Q: Which surface of the target, chagasin family peptidase inhibitor I42 from Nocardioides, does this nanobody cover?

Target sequence: MSSTRPRVHVVEDPAAGQVVELSAGSQLELRFRRRFSGGTWQVSGRPGHLVPLVEDSHEITFLVFSGPGEGHEAPLRLVRRRDTQGDPYEVRELRVVCAG

Starting nanobody: QVQLQESGGGLVQAGDSLRLSCAASGRDLSNNAMGWFRQAPGKEREFVAASARSTYYTDSVKGRFTISRNNAKNTVYLQMNSLKPEDTAVYYCVAFVREYDPSRGRPAVIDYWGQGTQVTVSS

Predicted starting complex, target first:
Amino acid sequence: MSSTRPRVHVVEDPAAGQVVELSAGSQLELRFRRRFSGGTWQVSGRPGHLVPLVEDSHEITFLVFSGPGEGHEAPLRLVRRRDTQGDPYEVRELRVVCAG
Amino acid sequence: QVQLQESGGGLVQAGDSLRLSCAASGRDLSNNAMGWFRQAPGKEREFVAASARSTYYTDSVKGRFTISRNNAKNTVYLQMNSLKPEDTAVYYCVAFVREYDPSRGRPAVIDYWGQGTQVTVSS
């Protein structure tokens, strides 16, 4: 049996349409560079088997679990806003593929 | 360095309620995500609920289970209402802590797990 420490998949500045292959029990760490234009990234939609662990202005980290099939095909939807009440001005959707 | 102890499991009938508790020691976890996972026999461990910046639930428990915390007691709770036989599982408490990870040479989110508490729901 291997270590219980999860593998961490790091994605810098996720691109729209990017496909991320993950394993069950791993973590997905999204990192966002500071931008001169401001704004912060937020999660607006996610597959059900991604559990948010950290959500701050420069990093979002998820635990990845295998689950029943619900939500596996939903995209990970990230939105960028300038303030808490503004409409998002950028949207990126990632495809998350979990290989057992 | 972090120890988690679950309590509150047992054998109940469908429709009953149970409240699970998870006491943490070794570190104040007020600013850390904590949650509950469960594992039924022959199945993989699955997410149930988490308390982080917000609360999150797997779909099958929404409206029936409520996660809550008492940060002064360093404790997380899972109130389970309207239990169904399919909720039968060992329930594990988990905490996610940012610590230095020697294998990565940088900080990482490290998971700490309790030993689990059995919940059995008969029809």
């Amino acid at each position: 049996m291997s270590s219980t420490r999860p593998r961490v998949h790091v994605v810098e500045d996720p691109a729209a349409g990017q496909v991320v292959e993950l394993s069950a029990g791993s973590q997905l760490e999204l990192r966002f560079r500071r931008r001169f234009s401001g704004g912060t990234w937020q999660v607006s939609g996610r597959p059900g088997h991604l559990v948010p662990l950290v959500e701050d202005s420069h990093e979002i980290t998820f635990l990845v679990f295998s689950g029943p099939g619900e939500g596996h095909e939903a995209p990970l939807r990230l939105v960028r806003r300038r303030d808490t009440q503004g409409d998002p001005y950028e949207v990126r959707e990632l495809r998350v593929v979990c290989a057992g | 360095q972090v120890q988690l102890q679950e309590s509150g499991g047992g054998l109940v009938q469908a429709g009953d309620s149970l409240r699970l508790s998870c006491a943490a020691s070794g570190r104040d976890l007020s600013n850390n995500a904590m949650g509950w996972f469960r594992q039924a026999p022959g199945k993989e461990r699955e997410f149930v609920a988490a308390s982080a910046r917000s609360t999150y639930y797997t779909d099958s428990v929404k409206g029936r289970f409520t996660i809550s915390r008492n940060n002064a007691k360093n404790t997380v709770y899972l109130q389970m209402n309207s239990l169904k036989p399919e909720d039968t599982a060992v329930y594990y408490c988990v905490a996610f802590v940012r610590e230095y990870d020697p294998s990565r040479g940088r900080p990482a989110v490290i998971d700490y797990w309790g030993q689990g508490t059995q919940v059995t729901v008969s029809s």

A: It covers a face made mostly of strands. The target's P52, L53, L63 and F65 form a hydrophobic patch, its E29, E55 and E59 offer negative charge, and its N-terminal segment meets the binder's CDR3. Numbering is sequential along each chain. All structures and binding effects here are computed, and none is measured.

Q: What does R104K do? In the binder's CDR3, R104 forms a salt bridge with target E29 while lying near the like-charged R31.

A: Predicted affinity is essentially unchanged, so the starting design remains the reference, the best so far. Lysine only grazes target V8, which suggests that this particular salt bridge is dispensable.

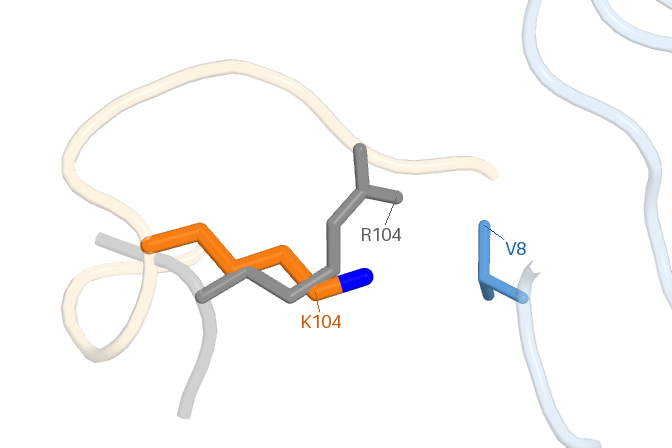
R104K near target V8, with the old binder overlaid on the new pose, the old side chain gray, the new one orange and target residues blue. Throughout, dashed lines are the polar contacts of just the one model drawn; the discussion ignores those that don't recur across predictions.

Q: And Y56F in CDR2, where the tyrosine rests against target R46 and P52?

A: This variant is expected to be a stronger binder and becomes the reference. Phenylalanine lies against target V51 and P52. A ring without a hydroxyl may suit these nonpolar residues, though that advantage could depend on the surrounding design.

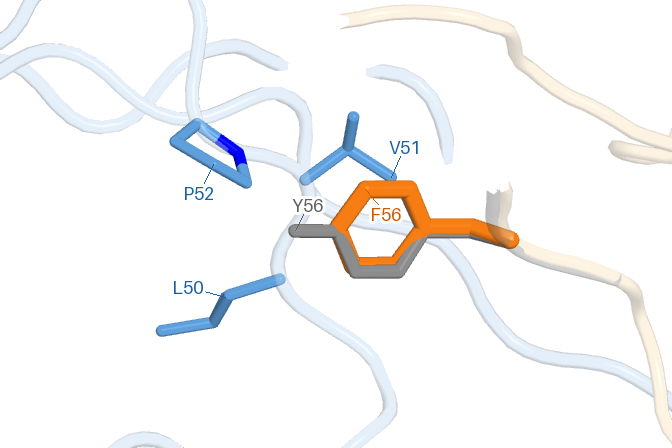
Y56F with target L50, V51 and P52, the old binder overlaid on the new pose.

Q: Binder D111, in CDR3, leans on target R5 and P6. What comes of D111E?

A: Predicted affinity increases, and the substitution is carried forward. E111 still contacts target P6, hydrogen-bonds to Q27 and pairs its backbone with that of T4. Binder W113 also gains a backbone hydrogen bond with target S2. The extra methylene probably lets the side chain reach Q27 while the two backbones align.

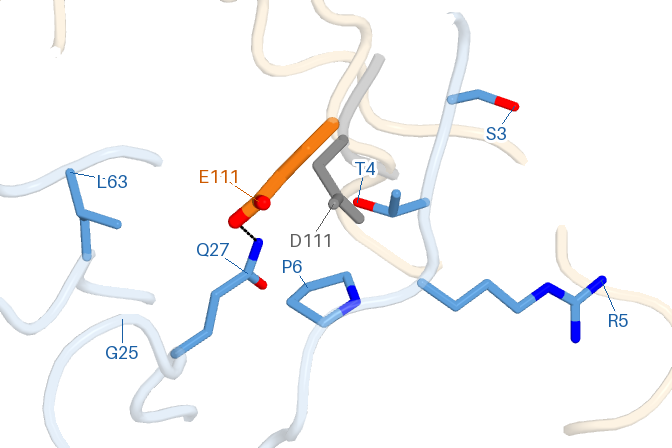
D111E among target T4, R5, P6 and Q27.

Q: What about A52R+I110T? Binder A52 in CDR2 just brushes target P52, and I110 in CDR3 lightly touches target S3, T4 and R5.

A: The pair is superior by the score, and both enter the reference. R52 hydrogen-bonds to the backbone of target P52 and L53, which alanine's methyl group cannot do. T110 only skims target S3, and binder D101 loses its salt bridge with target R5. Arginine looks the likelier contributor, but this variant cannot separate the two.

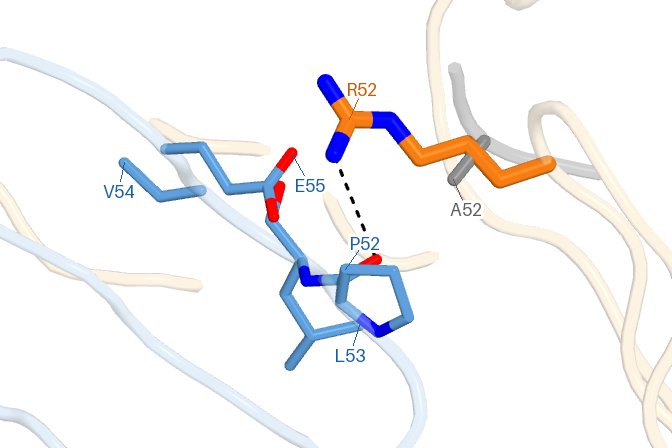
A52R beside target P52, L53, V54 and E55.

Q: How does F96Y+T110I fare? In CDR3, F96 sits on target L53 and L63, while T110 has that faint contact with target S3.

A: It comes out about level, and neither substitution is kept. Y96 covers the same leucines, and I110 makes no lasting contact. The salt bridges from binder R53 to target E55 and binder R106 to target E59 drop out. Keeping an aromatic ring on the leucines may matter more than keeping those pairs.

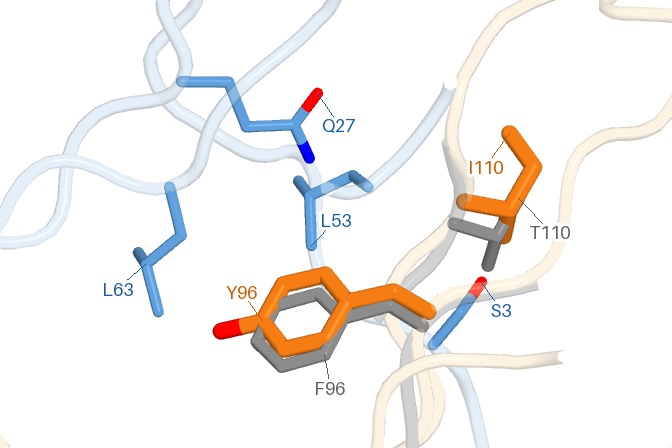
F96Y+T110I with target S3, Q27, L53 and L63.

Q: And F56Y+F96Y? In the reference, F56 contacts target R46, V51 and P52, and F96 contacts the two leucines.

A: Predicted affinity hardly moves, so the reference stands. Both tyrosines keep those partners, although binder V109 loses contact with target L53. The hydroxyls appear tolerated together, so the earlier preference for phenylalanine at 56 may not be general.

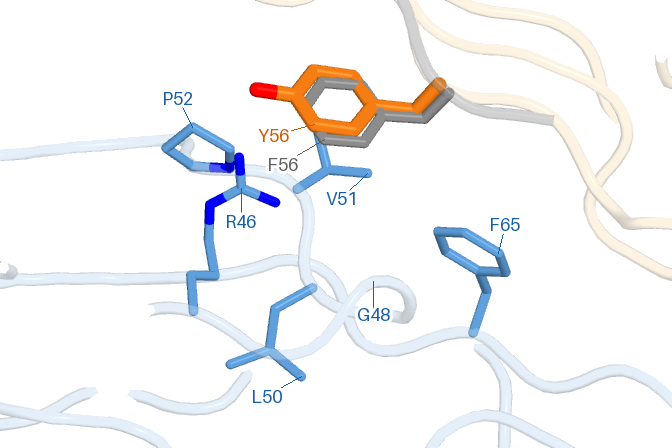
F56Y beside target R46, V51, P52 and F65.

Q: Binder E111 contacts target P6 and hydrogen-bonds to Q27 and the T4 backbone. What happens with E111G?

A: The variant is expected to be a much weaker binder and is set aside. Glycine retains the backbone bond to target T4 but loses P6 and Q27. Farther off, binder F47, A50 and R52 each lose a contact, while D101 regains target R5. Backbone pairing alone seems insufficient, and glycine's flexibility may also loosen CDR3.

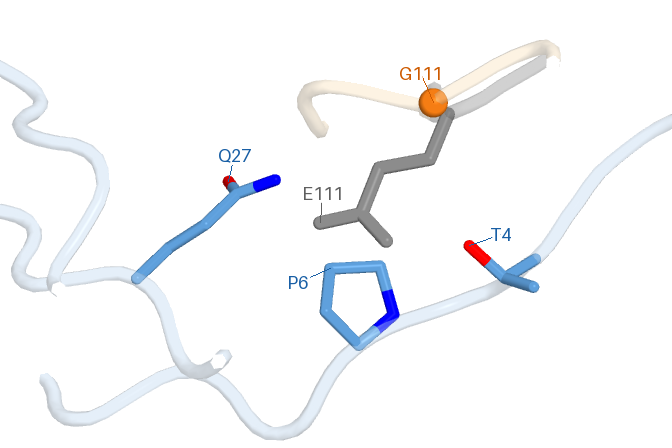
E111G with target T4, P6 and Q27.

Q: What does T110I do alone, given that the threonine scarcely reaches target S3?

A: The score shows no real difference, and T110 stays. Isoleucine makes only glancing contact with target S3 and T4. Since this reversal costs nothing evident, A52R probably supplied the gain from A52R+I110T.

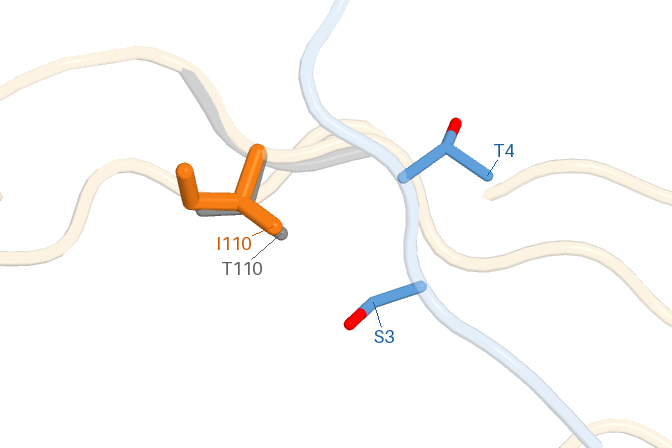
T110I near target S3 and S4's neighbor position along the N-terminal strand, T4.

Q: Binder R106, in CDR3, forms salt bridges with target E29 and E59 and presses against the like-charged R31. How about R106Y?

A: It is expected to bind about as well, and the reference is unchanged. Tyrosine still lies against target R31 but forms neither salt bridge. Relief from repulsion may offset the lost attraction on this patch of mixed charge.

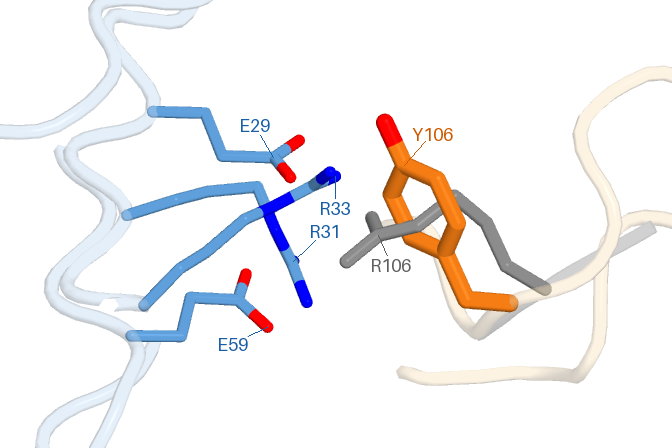
R106Y among target E29, R31, R33 and E59.

Q: What of D28T+F56Y? D28 in CDR1 has no stable target partner, and F56 lies on target R46, V51 and P52.

A: Predicted affinity stays much the same, and neither is adopted. T28 also has no partner, and Y56 keeps the ring's contacts. Binder R52 exchanges its backbone bond to target L53 for packing there and a salt bridge with E55. Either aromatic residue seems to serve at 56 in this background.

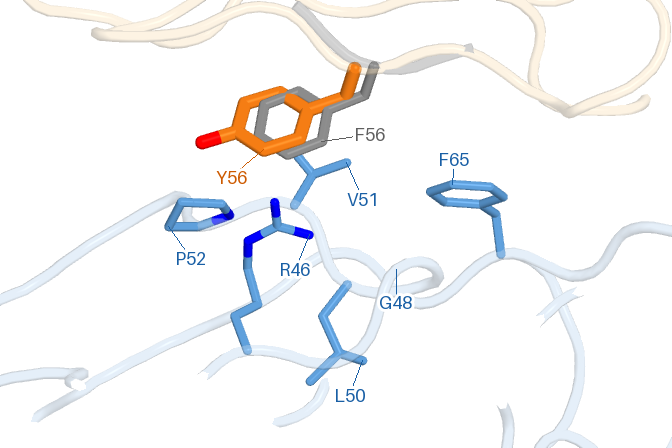
F56Y with target R46, V51, P52 and F65.

Q: Binder A33, in CDR1, lightly touches target P52 and L53. What follows from A33S?

A: Predicted affinity decreases sharply, so alanine stays. Serine makes the same light contacts. Elsewhere, binder A50 and V109 lose packing on target V51 and L53, while binder D59 and D101 gain contacts. A hydroxyl may be unwelcome beside this nonpolar patch, but the contacts do not explain so large a drop.

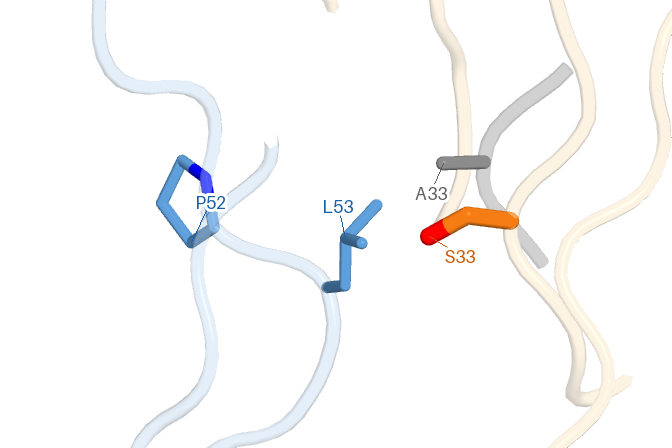
A33S next to target P52 and L53.

Q: What about R104P, replacing the arginine that pairs with target E29 near R31?

A: This variant is inferior by the score and is not kept. Proline has no consistent target contact, binder R106 loses target E59, and binder V109 loses target L53. Lysine lacked the E29 bridge too and was tolerated, so the cause may be lost positive charge or proline's constraint on the loop.

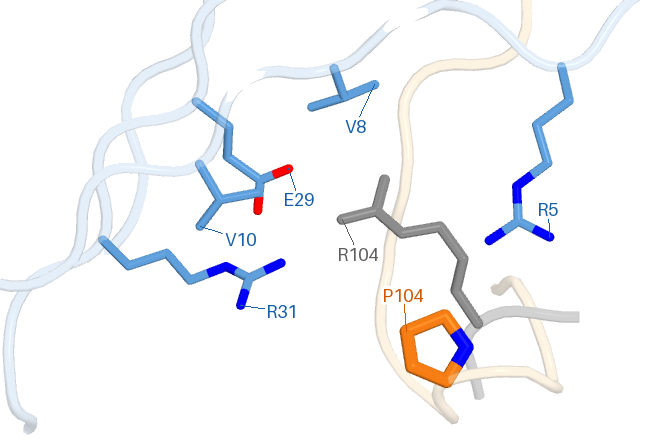
R104P with target R5, V8, V10, E29 and R31.

Q: And F96Q, where the binder's ring covers target L53 and L63?

A: Predicted affinity falls steeply, and F96 is retained. The complex cannot be modelled reliably, so the new contacts are unknown. A flexible, polar amide is presumably a poor replacement for the broad hydrophobic face that phenylalanine and tyrosine both offer.

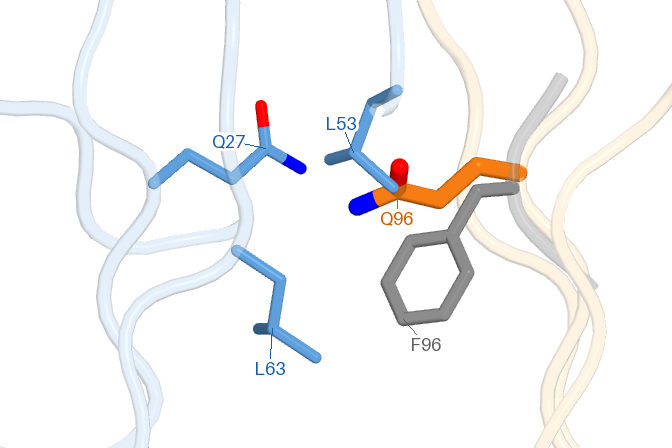
F96Q with target Q27, L53 and L63, the variant overlaid on the earlier design's pose.

Q: In CDR2, F56 contacts target R46, V51 and P52, and D59 rests on target P68. What does F56Q+D59R do?

A: It is far inferior by the score, and both are dropped. Q56 hydrogen-bonds to target R46 and the L50 backbone and still touches V51, but loses P52. R59 hydrogen-bonds with target G69 and E70. Binder F47, R52 and R53 each lose an interaction. The new polar bonds may not repay the lost ring, though the charge reversal could also be responsible.

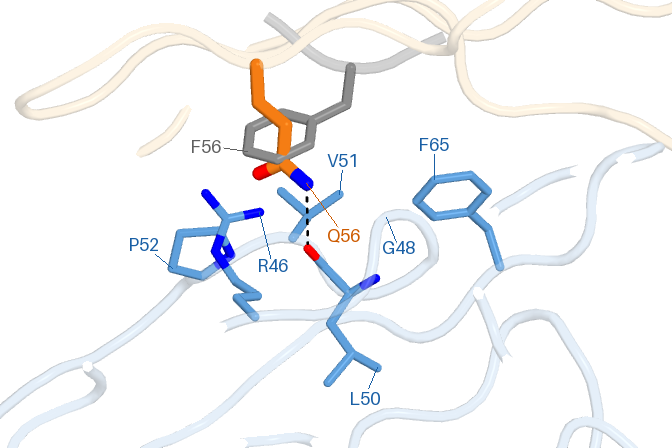
F56Q among target R46, L50, V51 and P52.

Q: Binder S54, also in CDR2, has no regular contact with the target. How does S54D compare?

A: Predicted affinity is about equal, and serine stays. Aspartate just reaches target R46 without forming a salt bridge. Opposite charges this loosely associated probably add little.

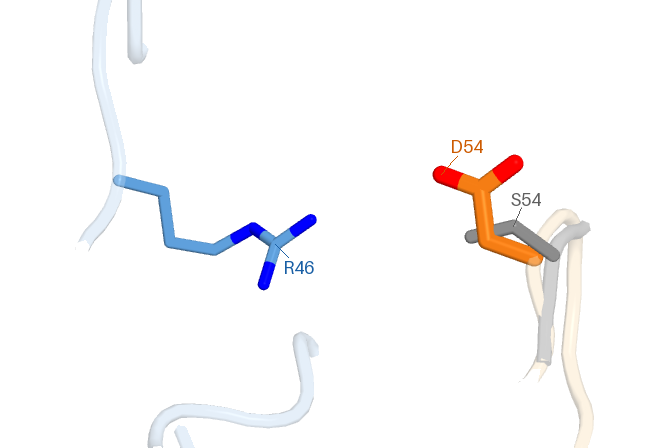
S54D near target R46.

Q: What happens with R52Y? The binder's arginine hydrogen-bonds to the backbone of target P52 and L53.

A: The variant is expected to be a weaker binder, so R52 remains. Tyrosine lies along target P52, L53, V54 and E55 and hydrogen-bonds to the E55 backbone. Binder A33 and R53 gain contacts, but F47, A50 and R106 lose some. The ring may disturb the wider fit, and it does not reproduce arginine's backbone bonds.

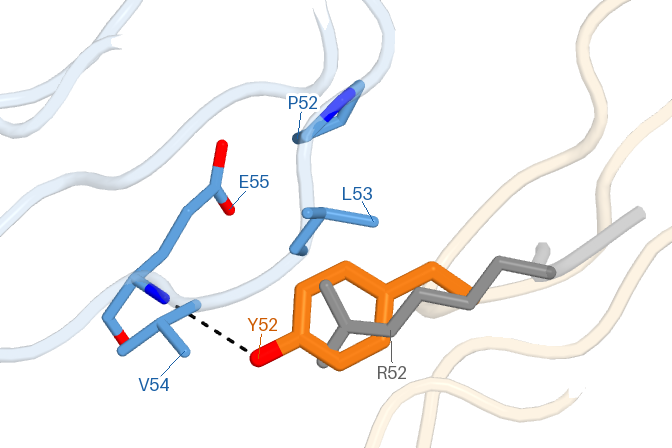
R52Y along target P52, L53, V54 and E55.

Q: And F56S+V109Y? F56 sits on target R46, V51 and P52. V109 in CDR3 contacts target Q27, L53 and T61, with a backbone hydrogen bond to Q27.

A: Predicted affinity decreases greatly, and the reference holds. The binder shifts on the target. S56 is left with a hydrogen bond to target R46, while Y109 keeps the backbone bond and contacts target L53, V54 and T61. Binder F47, A50 and R52 lose contacts. Either the missing ring at 56 or the added bulk at 109 could unseat the binder.

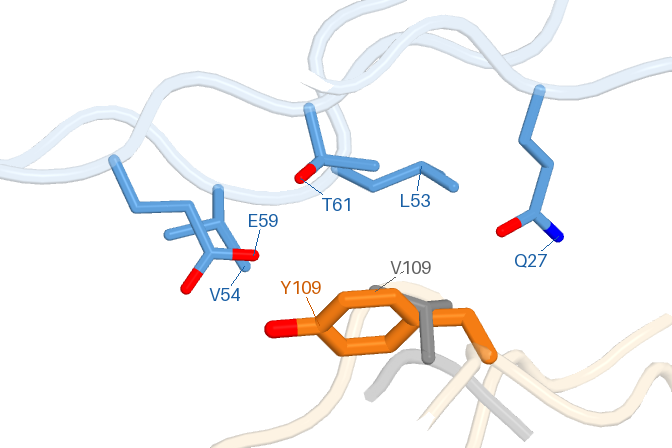
V109Y with target Q27, L53, V54 and T61.

Q: What about R104G+Y112H in CDR3, where R104 pairs with target E29 and Y112 leans on target S3?

A: By the score it is inferior, and neither is carried forward. Glycine makes no stable contact, while histidine still meets target S3. Lost charge or altered loop shape at 104 would fit the proline result, but a cost from Y112H cannot be excluded.

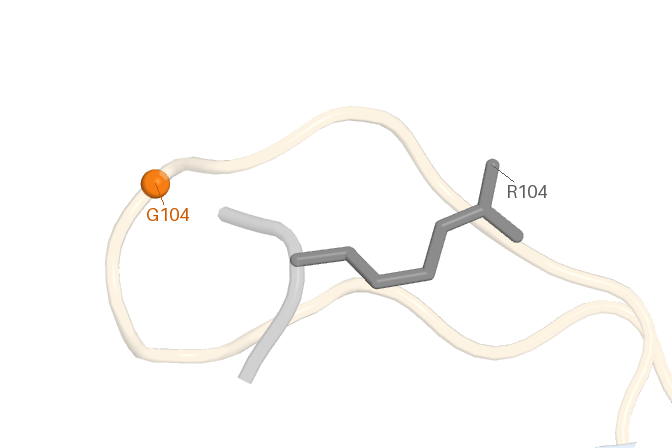
R104G, the old binder overlaid on the new pose, with no target residue close enough to draw.

Q: How does F96M+Y112I fare, with F96 on target L53 and L63 and Y112 on target S3?

A: It is expected to be a far weaker binder and is rejected. No dependable pose emerges, so its contacts cannot be read. Together with F96Q, this hints that position 96 needs a ring rather than just a nonpolar side chain, although Y112I may contribute.

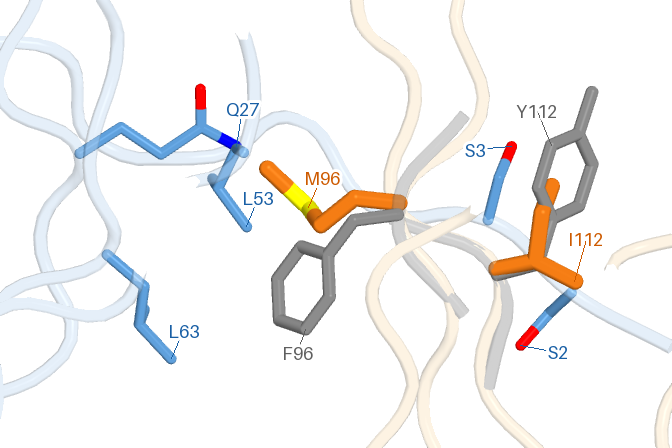
F96M+Y112I with target S2, S3, Q27, L53 and L63, the variant overlaid on the earlier design's pose.

Q: Which design is best overall?

A: The one carrying A52R+Y56F+I110T+D111E. It is expected to be a much stronger binder than the start, and its interface is modelled with confidence.

Final nanobody: QVQLQESGGGLVQAGDSLRLSCAASGRDLSNNAMGWFRQAPGKEREFVAASRRSTFYTDSVKGRFTISRNNAKNTVYLQMNSLKPEDTAVYYCVAFVREYDPSRGRPAVTEYWGQGTQVTVSS

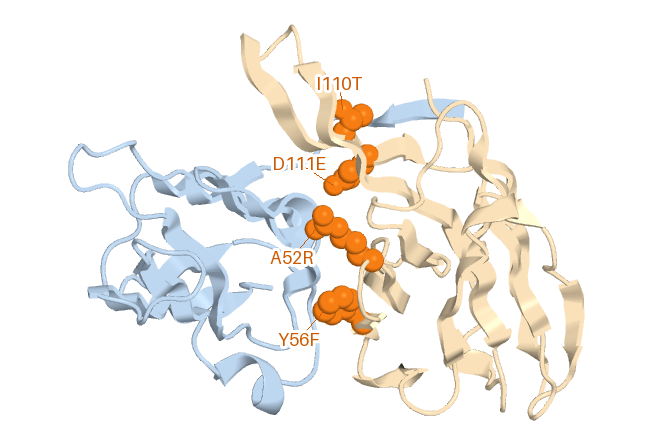
The whole final complex, target pale blue and binder pale orange, with side chains that differ from the start as orange spheres.

Q: What does this target want from a binder?

A: The predictions favor aromatic cover for its hydrophobic patch: phenylalanine or tyrosine at binder 96 over target L53 and L63, and at binder 56 over target V51 and P52. Framework F37 and F47 also cover this patch, though neither is varied. Around it, the predictions favor arginine at binder 52 to bond with the target's backbone, and glutamate at 111 to reach target Q27 while the binder's backbone pairs with the target's N-terminal strand.

Alanine is preferred to serine at binder 33, and either arginine or lysine suits 104. Binder 54, 106 and 110 tolerate the alternatives tried. The predictions argue against glycine at 111, proline at 104, tyrosine at 52 and glutamine at 96. Variants lacking a ring at 56 also fare poorly, though always with a second substitution present.